Substitutions in a nanobody against a DUF6883 domain

The surface this nanobody covers belongs to a DUF6883 domain-containing protein from Pseudomonadota. It spans helices, strands and nearby loops, and it mixes nonpolar side chains with polar and charged ones.

Target sequence: MLDPAHPKNQTKANWFDQALGFNQSNWQNLASQLYFDPATAVATKSTQYGQTYEQVIPIAGVNGKTINTTFVFLQDNTGTVRLVTGIPAKK

Starting nanobody (VHH): EVQLVESGGGLVQPGGSLTLSCAASGFTSSDNSMAWYRQAPGKKRELVAFILDFGGTEYMDSVKGRFTISRDNAKNSVYLQMNSLRAEDTAVYYCAAFDSDRREESWGQGTLVTVSS

Modelled complex:
Amino acid sequence: MLDPAHPKNQTKANWFDQALGFNQSNWQNLASQLYFDPATAVATKSTQYGQTYEQVIPIAGVNGKTINTTFVFLQDNTGTVRLVTGIPAKK
Amino acid sequence: EVQLVESGGGLVQPGGSLTLSCAASGFTSSDNSMAWYRQAPGKKRELVAFILDFGGTEYMDSVKGRFTISRDNAKNSVYLQMNSLRAEDTAVYYCAAFDSDRREESWGQGTLVTVSS
Repeated sequence: MLDPAHPKNQTKANWFDQALGFNQSNWQNLASQLYFDPATAVATKSTQYGQTYEQVIPIAGVNGKTINTTFVFLQDNTGTVRLVTGIPAKK
Repeated sequence: EVQLVESGGGLVQPGGSLTLSCAASGFTSSDNSMAWYRQAPGKKRELVAFILDFGGTEYMDSVKGRFTISRDNAKNSVYLQMNSLRAEDTAVYYCAAFDSDRREESWGQGTLVTVSS
């Protein structure tokens, strides 16, 4: 569920909608394109809870555009990887 | 400086419900994904659910259909509604939040949920 009550959350949600056409009703389309590839992901920070990575994924929007978008993943100490956030593209 | 405070834990019978709350403060950015983890005695910590700052929720398979994560961005709070609780849900539940500007995850001290008849 997207919650637009916070201005910055609304801005990020608006970017995914305006740039790629994603919203709450079709979020699974975006989710199906996400993957973690240790060969291309860049380790960024290590903590007691695991290792964070940034990975650029070419995301095909429902509007026909493809934009290289950065996603942050966390690999925990059991080896399980989860998506943490996406970073709207600039330029 | 990021602080997370969990509440709402307690003792509940199997089949019962609880709502966990987590209040967050001290973020320098509103780009914060939030998650609930749990750790039962003698077990590894496991991810229960997360909610992304731009939407999207995911759940571990064993809680799908029973637990719901939600957030109130005006209060910088995340919630975990737990229904149809089972003995295996007994654990300390931790709130975690990721600050994308700092590339850091922060954690609360945990709240105990005990499911017992």

Every structure here is a computed model, and every effect on binding is predicted from such models rather than measured. Residues are numbered sequentially along each chain, with no antibody numbering scheme. Target residues are always labelled as such, and all others are the binder's.

At the start, Leu52 and Phe54 of CDR2 lie against the target around its Trp27, and Asp53 pairs with target Lys12. In CDR3, Phe98 rests on target Thr52 and Val84. Each mutant is made from the reference, meaning the best design so far, and is compared with it.

1. Problem: Is G56F+R103F an improvement over the starting design? Solution: Yes, it is a predicted improvement and becomes the reference. In CDR2, Gly56 only grazes the target, whereas Phe56 lies against target Trp27, Leu30, Ala31, Leu34 and Leu83. In CDR3, Phe103 trades arginine's salt bridge with target Glu54 for packing on target Lys45, Thr47 and Thr52. The Gly55 backbone also gains a hydrogen bond to target Trp27. Burial of nonpolar surface probably helps, though this mutant cannot divide the credit between the rings.

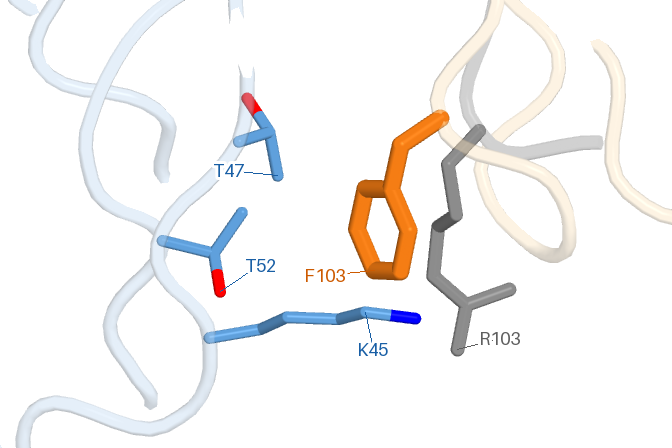
R103F beside target Lys45, Thr47 and Thr52, with the old binder laid onto the new pose, the old side chain gray, the new one orange and target residues blue. Here and below, any dashes link polar atoms that lie close in one sampled model; some don't hold up in repeat predictions, and the text doesn't count them.

2. Problem: Does F56G+E58D lose or gain affinity relative to the reference? Solution: It loses predicted affinity. Without its ring, position 56 merely brushes target Trp27, and the Gly55 hydrogen bond disappears. Nearby in CDR2, Asp58 lacks glutamate's faint contact with target Ala31. Uncovering the hydrophobic patch is the likelier cost.

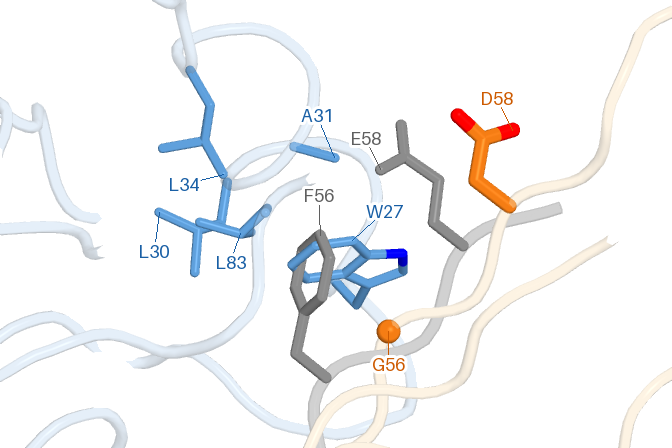
F56G+E58D with target Trp27, Leu30, Ala31, Leu34 and Leu83.

3. Problem: Which word fits the binding of S30Y, stronger or weaker? Solution: Neither; it is predicted to be about equal, so the reference stands. In CDR1, Ser30 touches target Lys8 in the reference, while Tyr30 touches target His6. The larger side chain seems only to exchange one contact for another of similar worth.

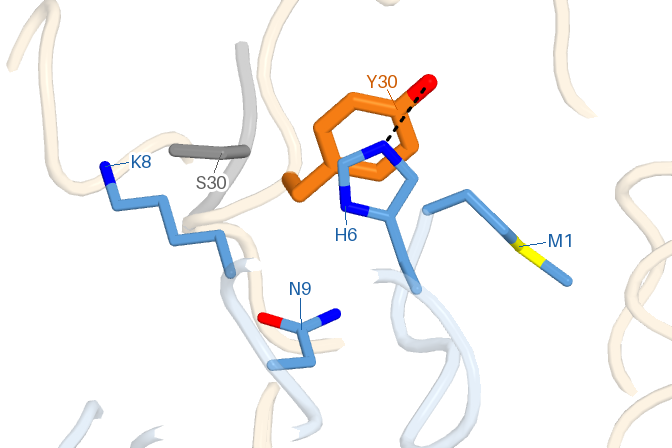
S30Y with target Met1, His6, Lys8 and Asn9.

4. Problem: Would F27Y+E104Y count as affinity maturation? Solution: No, it erodes modelled affinity. Position 27 in CDR1 makes no lasting target contact with either ring. In CDR3, Tyr104 loses glutamate's light touch on target Tyr49, and the binder shifts. The tyrosines add nothing to the interface, but so small a change in contacts does not fully explain the loss.

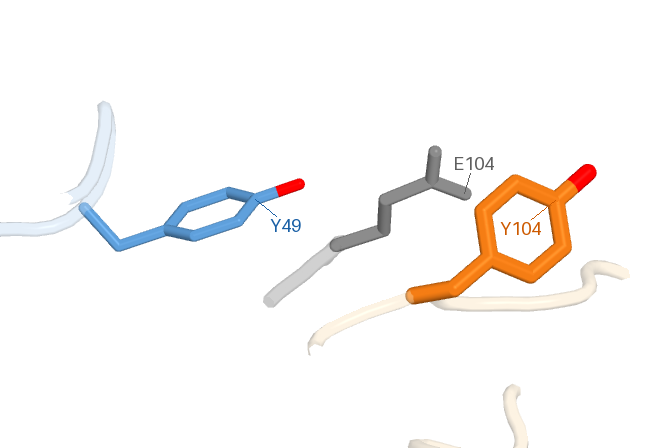
E104Y with target Tyr49.

5. Problem: What does L52V+F54Y do to affinity? Solution: It lowers predicted affinity sharply. In the reference, Leu52 covers target Leu83, Val84 and Thr85, while Phe54 sits among target Lys12, Ala13, Phe16, Trp27 and Thr85. The mutant cannot be placed reliably, so its contacts are unknown. Valine may fall short of the strand, or the tyrosine hydroxyl may fit poorly in a largely nonpolar site.

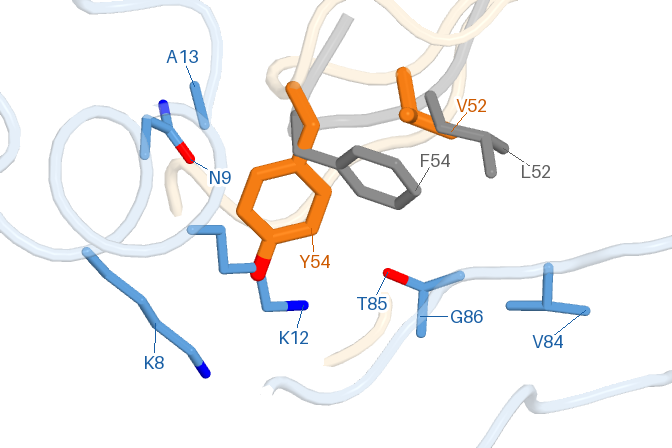
L52V+F54Y laid onto the reference pose, with target residues including Lys12, Ala13, Val84 and Thr85.

6. Problem: Is binding preserved, improved or reduced after F54V+F98Y? Solution: Reduced, by prediction. Val54 keeps target Phe16 and Trp27 and meets target Leu2, but lets go of target Lys12, Ala13 and Thr85. Tyr98 holds target Val84 and loses target Leu74. The binder moves, costing the Gly55 hydrogen bond and some Phe56 packing. A smaller residue at 54 and a more polar one at 98 could each contribute.

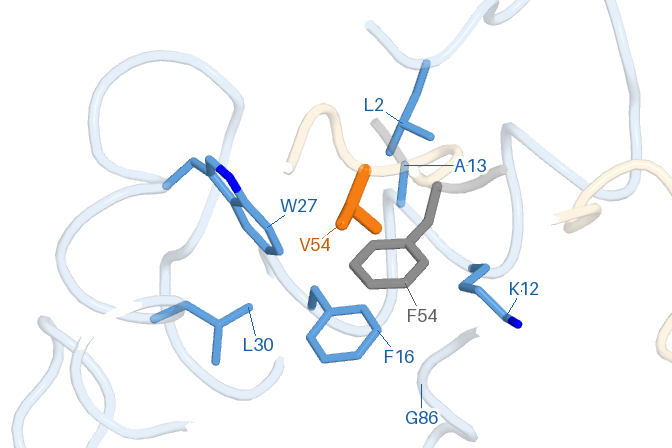
F54V with target residues including Leu2, Lys12, Ala13, Phe16 and Trp27.

7. Problem: Does F98P improve on the reference? Solution: No, it is predicted to be a large step backward. Phe98 lies on target Leu74 and Val84, and with proline there is no trustworthy model of the complex. Proline removes the aromatic surface and restricts the backbone, so it may both strip away packing and distort CDR3.

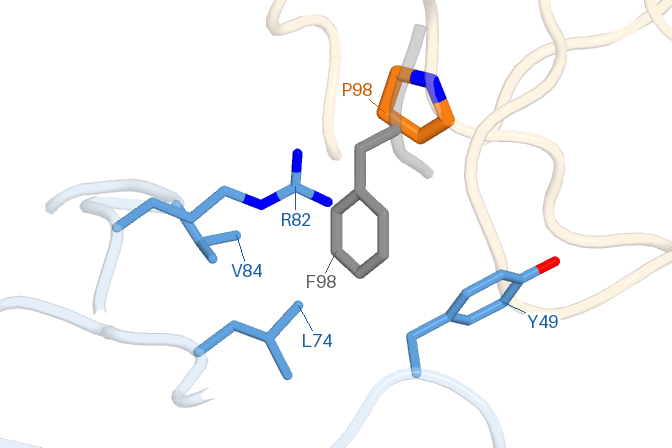
F98P laid onto the reference pose, with target Tyr49, Leu74, Arg82 and Val84.

8. Problem: Does S29A+F56H gain affinity or lose it? Solution: It loses a great deal of computed affinity. Ser29 in CDR1 has no stable target contact to give up, whereas Phe56 covers the hydrophobic patch around target Leu30 and Leu34. Polar histidine plausibly suits that patch badly. However, the mutant's placement is uncertain, and an effect of Ala29 cannot be excluded.

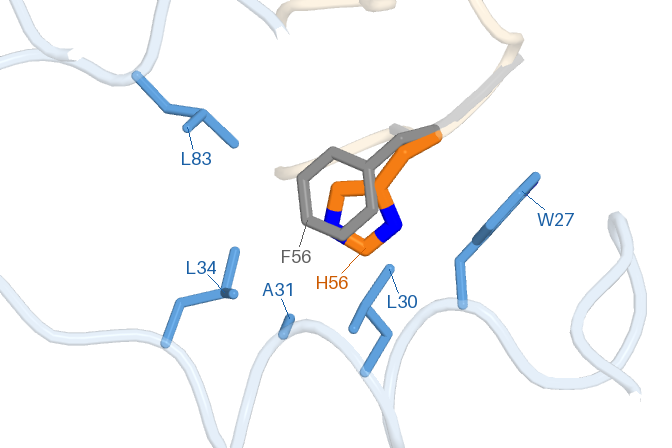
F56H laid onto the reference pose, with target Trp27, Leu30, Ala31, Leu34 and Leu83.

9. Problem: Is binding stronger or weaker with F54L+T57I? Solution: Weaker, as modelled. Leu54 retains target Lys12, Phe16 and Trp27 but misses target Ala13 and Thr85, and Ile57 in CDR2 loses a glancing contact with target Trp27. In the shifted pose Glu104 pairs with target Lys45, but the Gly55 hydrogen bond and some Phe56 packing go. The resemblance to the Val54 mutant suggests that position 54 needs phenylalanine's shape as well as its hydrophobicity.

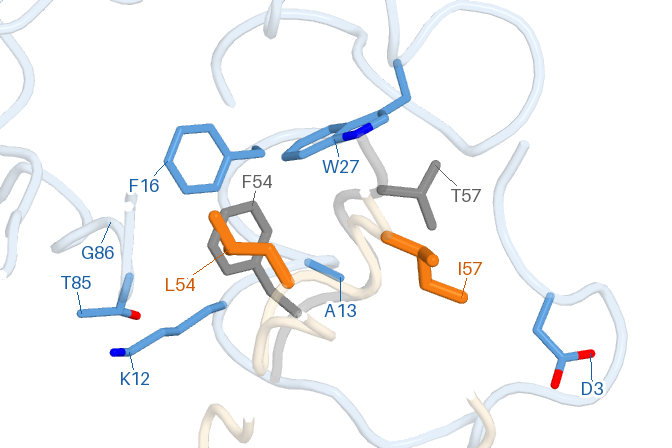
F54L+T57I with target residues including Lys12, Ala13, Phe16, Trp27 and Thr85.

10. Problem: Is S29D an affinity-maturing substitution? Solution: No, predicted affinity stays flat, and Ser29 is kept. Neither serine nor aspartate engages the target consistently from this CDR1 position. The added charge finds no steady partner, which probably explains why it matters so little.

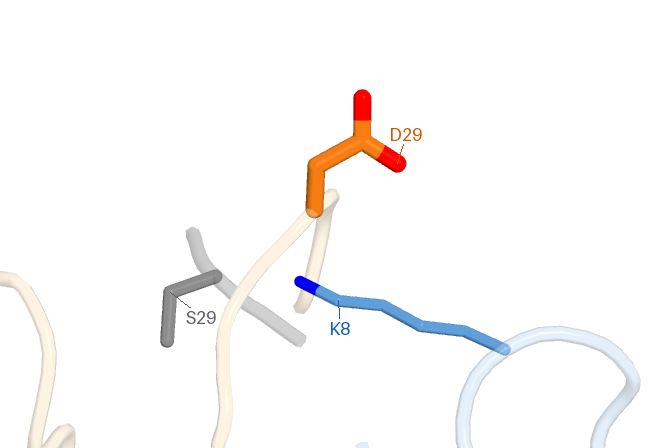
S29D with target Lys8.

11. Problem: How does L52F affect affinity? Solution: It lowers the computed affinity. Phe52 still meets target Leu83 and Val84 but loses target Thr85. The binder resettles, so Phe50 leaves target Leu83, Phe56 leaves target Leu30, and the Gly55 hydrogen bond breaks. Although new contacts form elsewhere, the ring appears too bulky for a place that leucine fits.

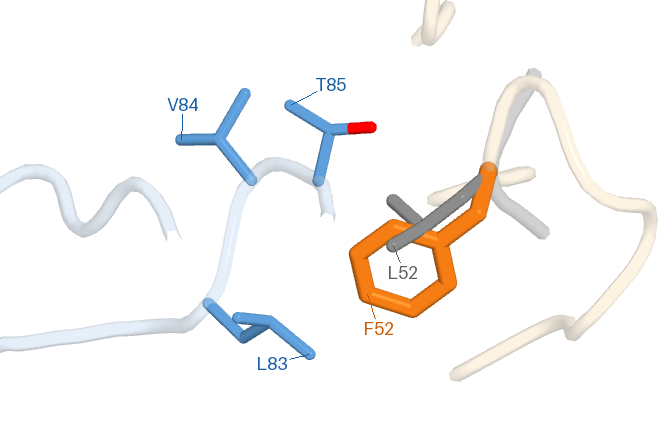
L52F with target Leu83, Val84 and Thr85.

12. Problem: Does F98W preserve, improve or reduce binding? Solution: It improves predicted binding and becomes the reference. Trp98 keeps phenylalanine's contacts with target Leu74 and Val84 and extends to target Tyr49 and Thr52. Glu104 also settles against target Tyr49, while Phe103 gives up target Thr52. The broader indole ring probably covers these strands and the adjoining loop more completely.

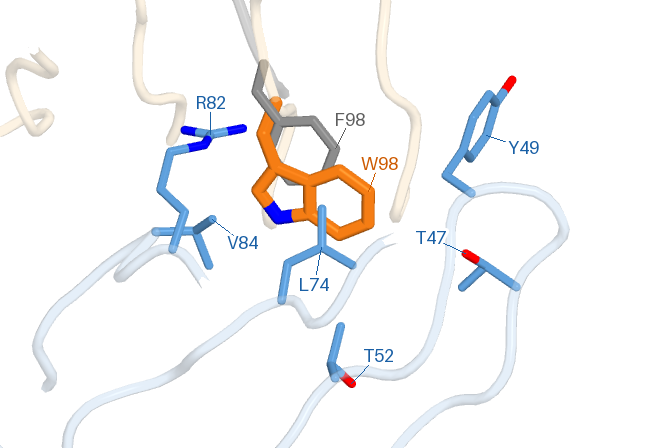
F98W with target residues including Tyr49, Thr52, Leu74 and Val84.

13. Problem: Is E58M+W98F an improvement over the reference? Solution: No, it is a predicted step backward. Met58 makes firmer contact with target Ala31 than glutamate does, but positions 98 and 104 both lose target Tyr49. Given the preceding mutant, removing tryptophan is the likely cause, and any benefit from methionine is too small to compensate.

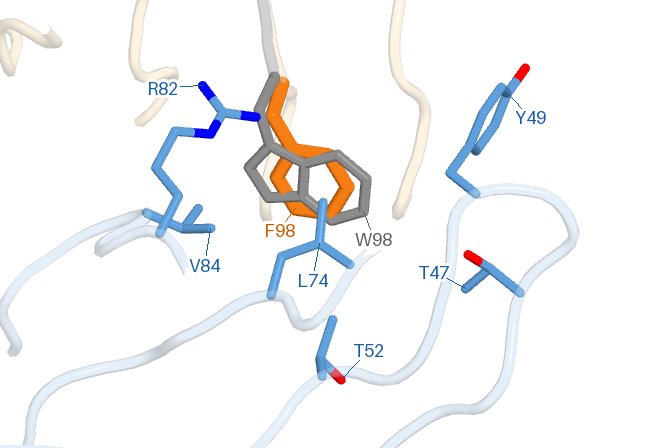
W98F with target residues including Tyr49, Thr52, Leu74 and Val84.

14. Problem: Does F56G alone lose or gain affinity? Solution: It loses modelled affinity. Glycine leaves the hydrophobic patch, keeping only a trace of contact with target Trp27. As the binder shifts, it picks up contacts elsewhere, but Leu52 parts from target Val84 and Thr85, and Asp53 stops packing against target Lys12. This isolates the value of the Phe56 ring, which seems to help seat the rest of CDR2.

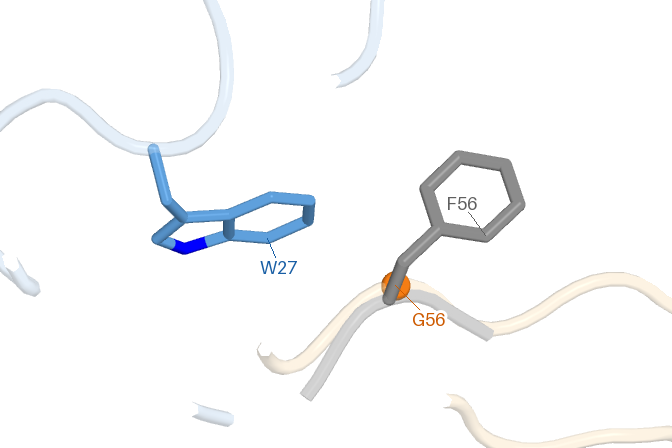
F56G with target Trp27, the old binder laid onto the new pose.

15. Problem: Does S100V make binding stronger or weaker? Solution: Weaker, by prediction. Ser100 in CDR3 skims target Val84 and Thr85, and valine only skims target Thr52, Val72 and Val84. These faint contacts do not explain the loss. The loop may prefer a small, polar residue to a branched, nonpolar one.

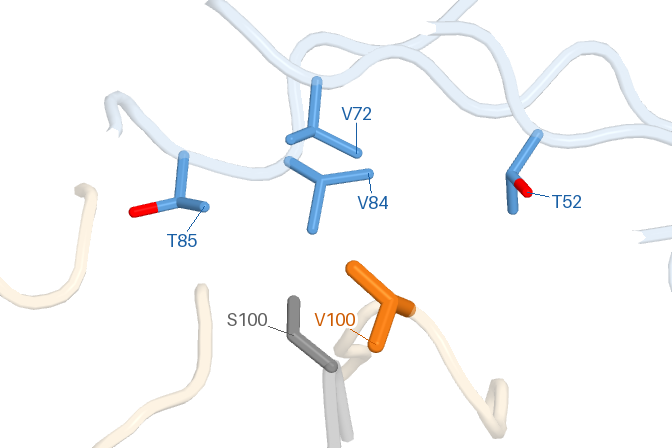
S100V with target Thr52, Val72, Val84 and Thr85.

16. Problem: Would E104F mature affinity? Solution: No, it erodes predicted affinity. Glu104 rests on target Tyr49, whereas Phe104 finds no lasting partner. The pose changes, drawing Trp98 off target Tyr49 and Leu74, and Ser33 off target Val84. As in the Tyr104 mutant, a ring here seems to disturb the fit without adding any packing of its own.

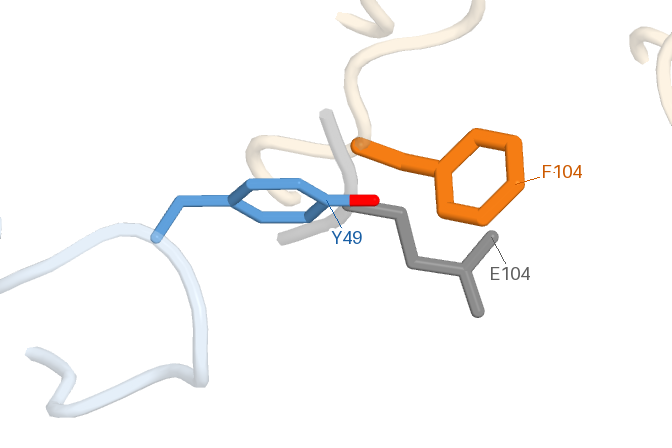
E104F with target Tyr49.

17. Problem: What does E58D+A96D do to affinity? Solution: It raises predicted affinity, and both substitutions enter the reference. Asp58 sits against target Ala31, which glutamate only grazes. At the base of CDR3, Ala96 has no steady contact, but Asp96 forms a salt bridge with target Arg82. That charge pairing is an appealing explanation, although neither substitution is tested alone.

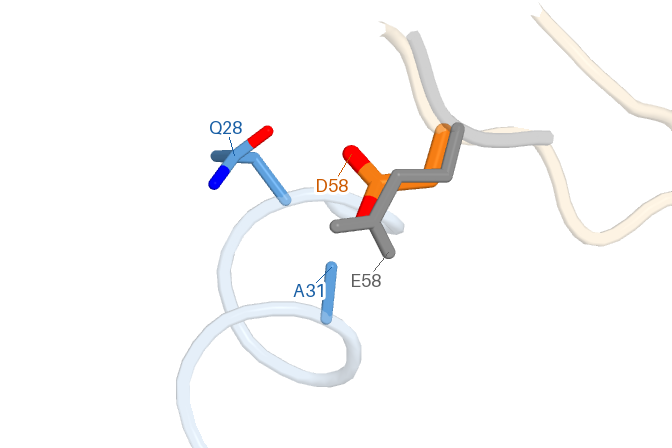
E58D with target Gln28 and Ala31.

18. Problem: Is binding preserved, improved or reduced by D53E+E105R? Solution: Preserved, as modelled, so the reference is unchanged. Glu53 keeps the salt bridge with target Lys12, reaches target Asn9 and hydrogen bonds to target Thr85. In CDR3, Arg105 stays on target Tyr49 and pairs with target Asp76, but brings positive charge close to target Arg82. That repulsion may cancel the added contacts.

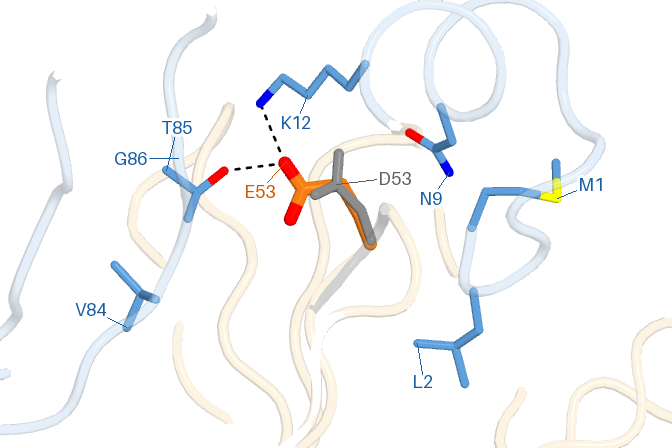
D53E with target residues including Asn9, Lys12 and Thr85.

19. Problem: With Asp58 and Asp96 in place, is S100V an improvement? Solution: No, it is a predicted step backward. Serine and valine both lie against target Thr85, while Asp58 loses target Ala31 in the mutant. The local contacts again give no clear cause, but valine is now disfavored in two backgrounds.

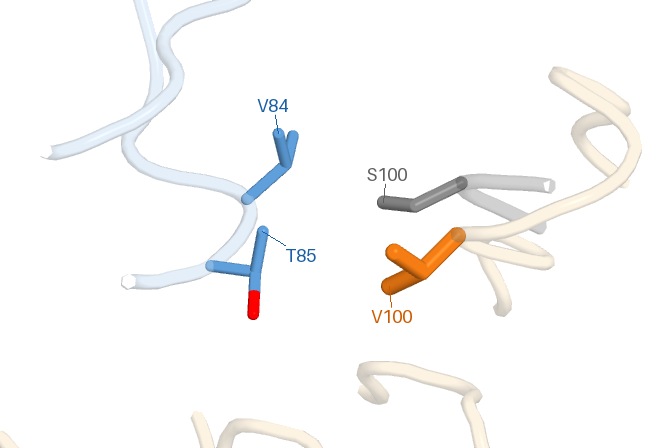
S100V with target Val84 and Thr85.

The best design overall is mutant 17, which carries G56F+E58D+A96D+F98W+R103F. It is predicted to bind far better than the starting nanobody, and its interface is modelled with confidence.

Final sequence: EVQLVESGGGLVQPGGSLTLSCAASGFTSSDNSMAWYRQAPGKKRELVAFILDFGFTDYMDSVKGRFTISRDNAKNSVYLQMNSLRAEDTAVYYCDAWDSDRFEESWGQGTLVTVSS

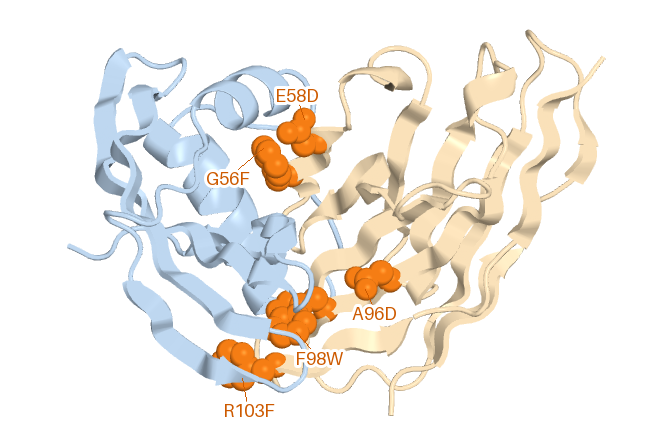
The whole final complex, with the target pale blue, the binder pale orange and the side chains that differ from the start as orange spheres.

The predictions favor a binder that covers this target's nonpolar patches with closely fitted side chains. In CDR2, they favor Phe56 on the patch formed by target Trp27, Leu30, Ala31, Leu34 and Leu83, and Leu52 along the strand around target Val84. Phe54 appears to suit the site by target Ala13 and Phe16, though its replacements all come with a second substitution. In CDR3, the preference is for broad Trp98 across target Tyr49, Leu74 and Val84. Phe103 near target Thr47 belongs to a favorable pair of substitutions, but its own share is unknown.

Around this core, the favored design meets the target's positive charges with acidic side chains. Asp31 and Asp53 pair with target Lys12, Asp96 with target Arg82, and Asp101 with target Lys8.

The predictions argue against glycine at 56, phenylalanine at 52 or 104, proline at 98 and valine at 100. Paired substitutions also cast doubt on histidine at 56, valine at 52, tyrosine at 98 or 104, and tyrosine, valine or leucine at 54. Added bulk is favored where it reaches more nonpolar surface on the target while leaving the neighboring anchors seated.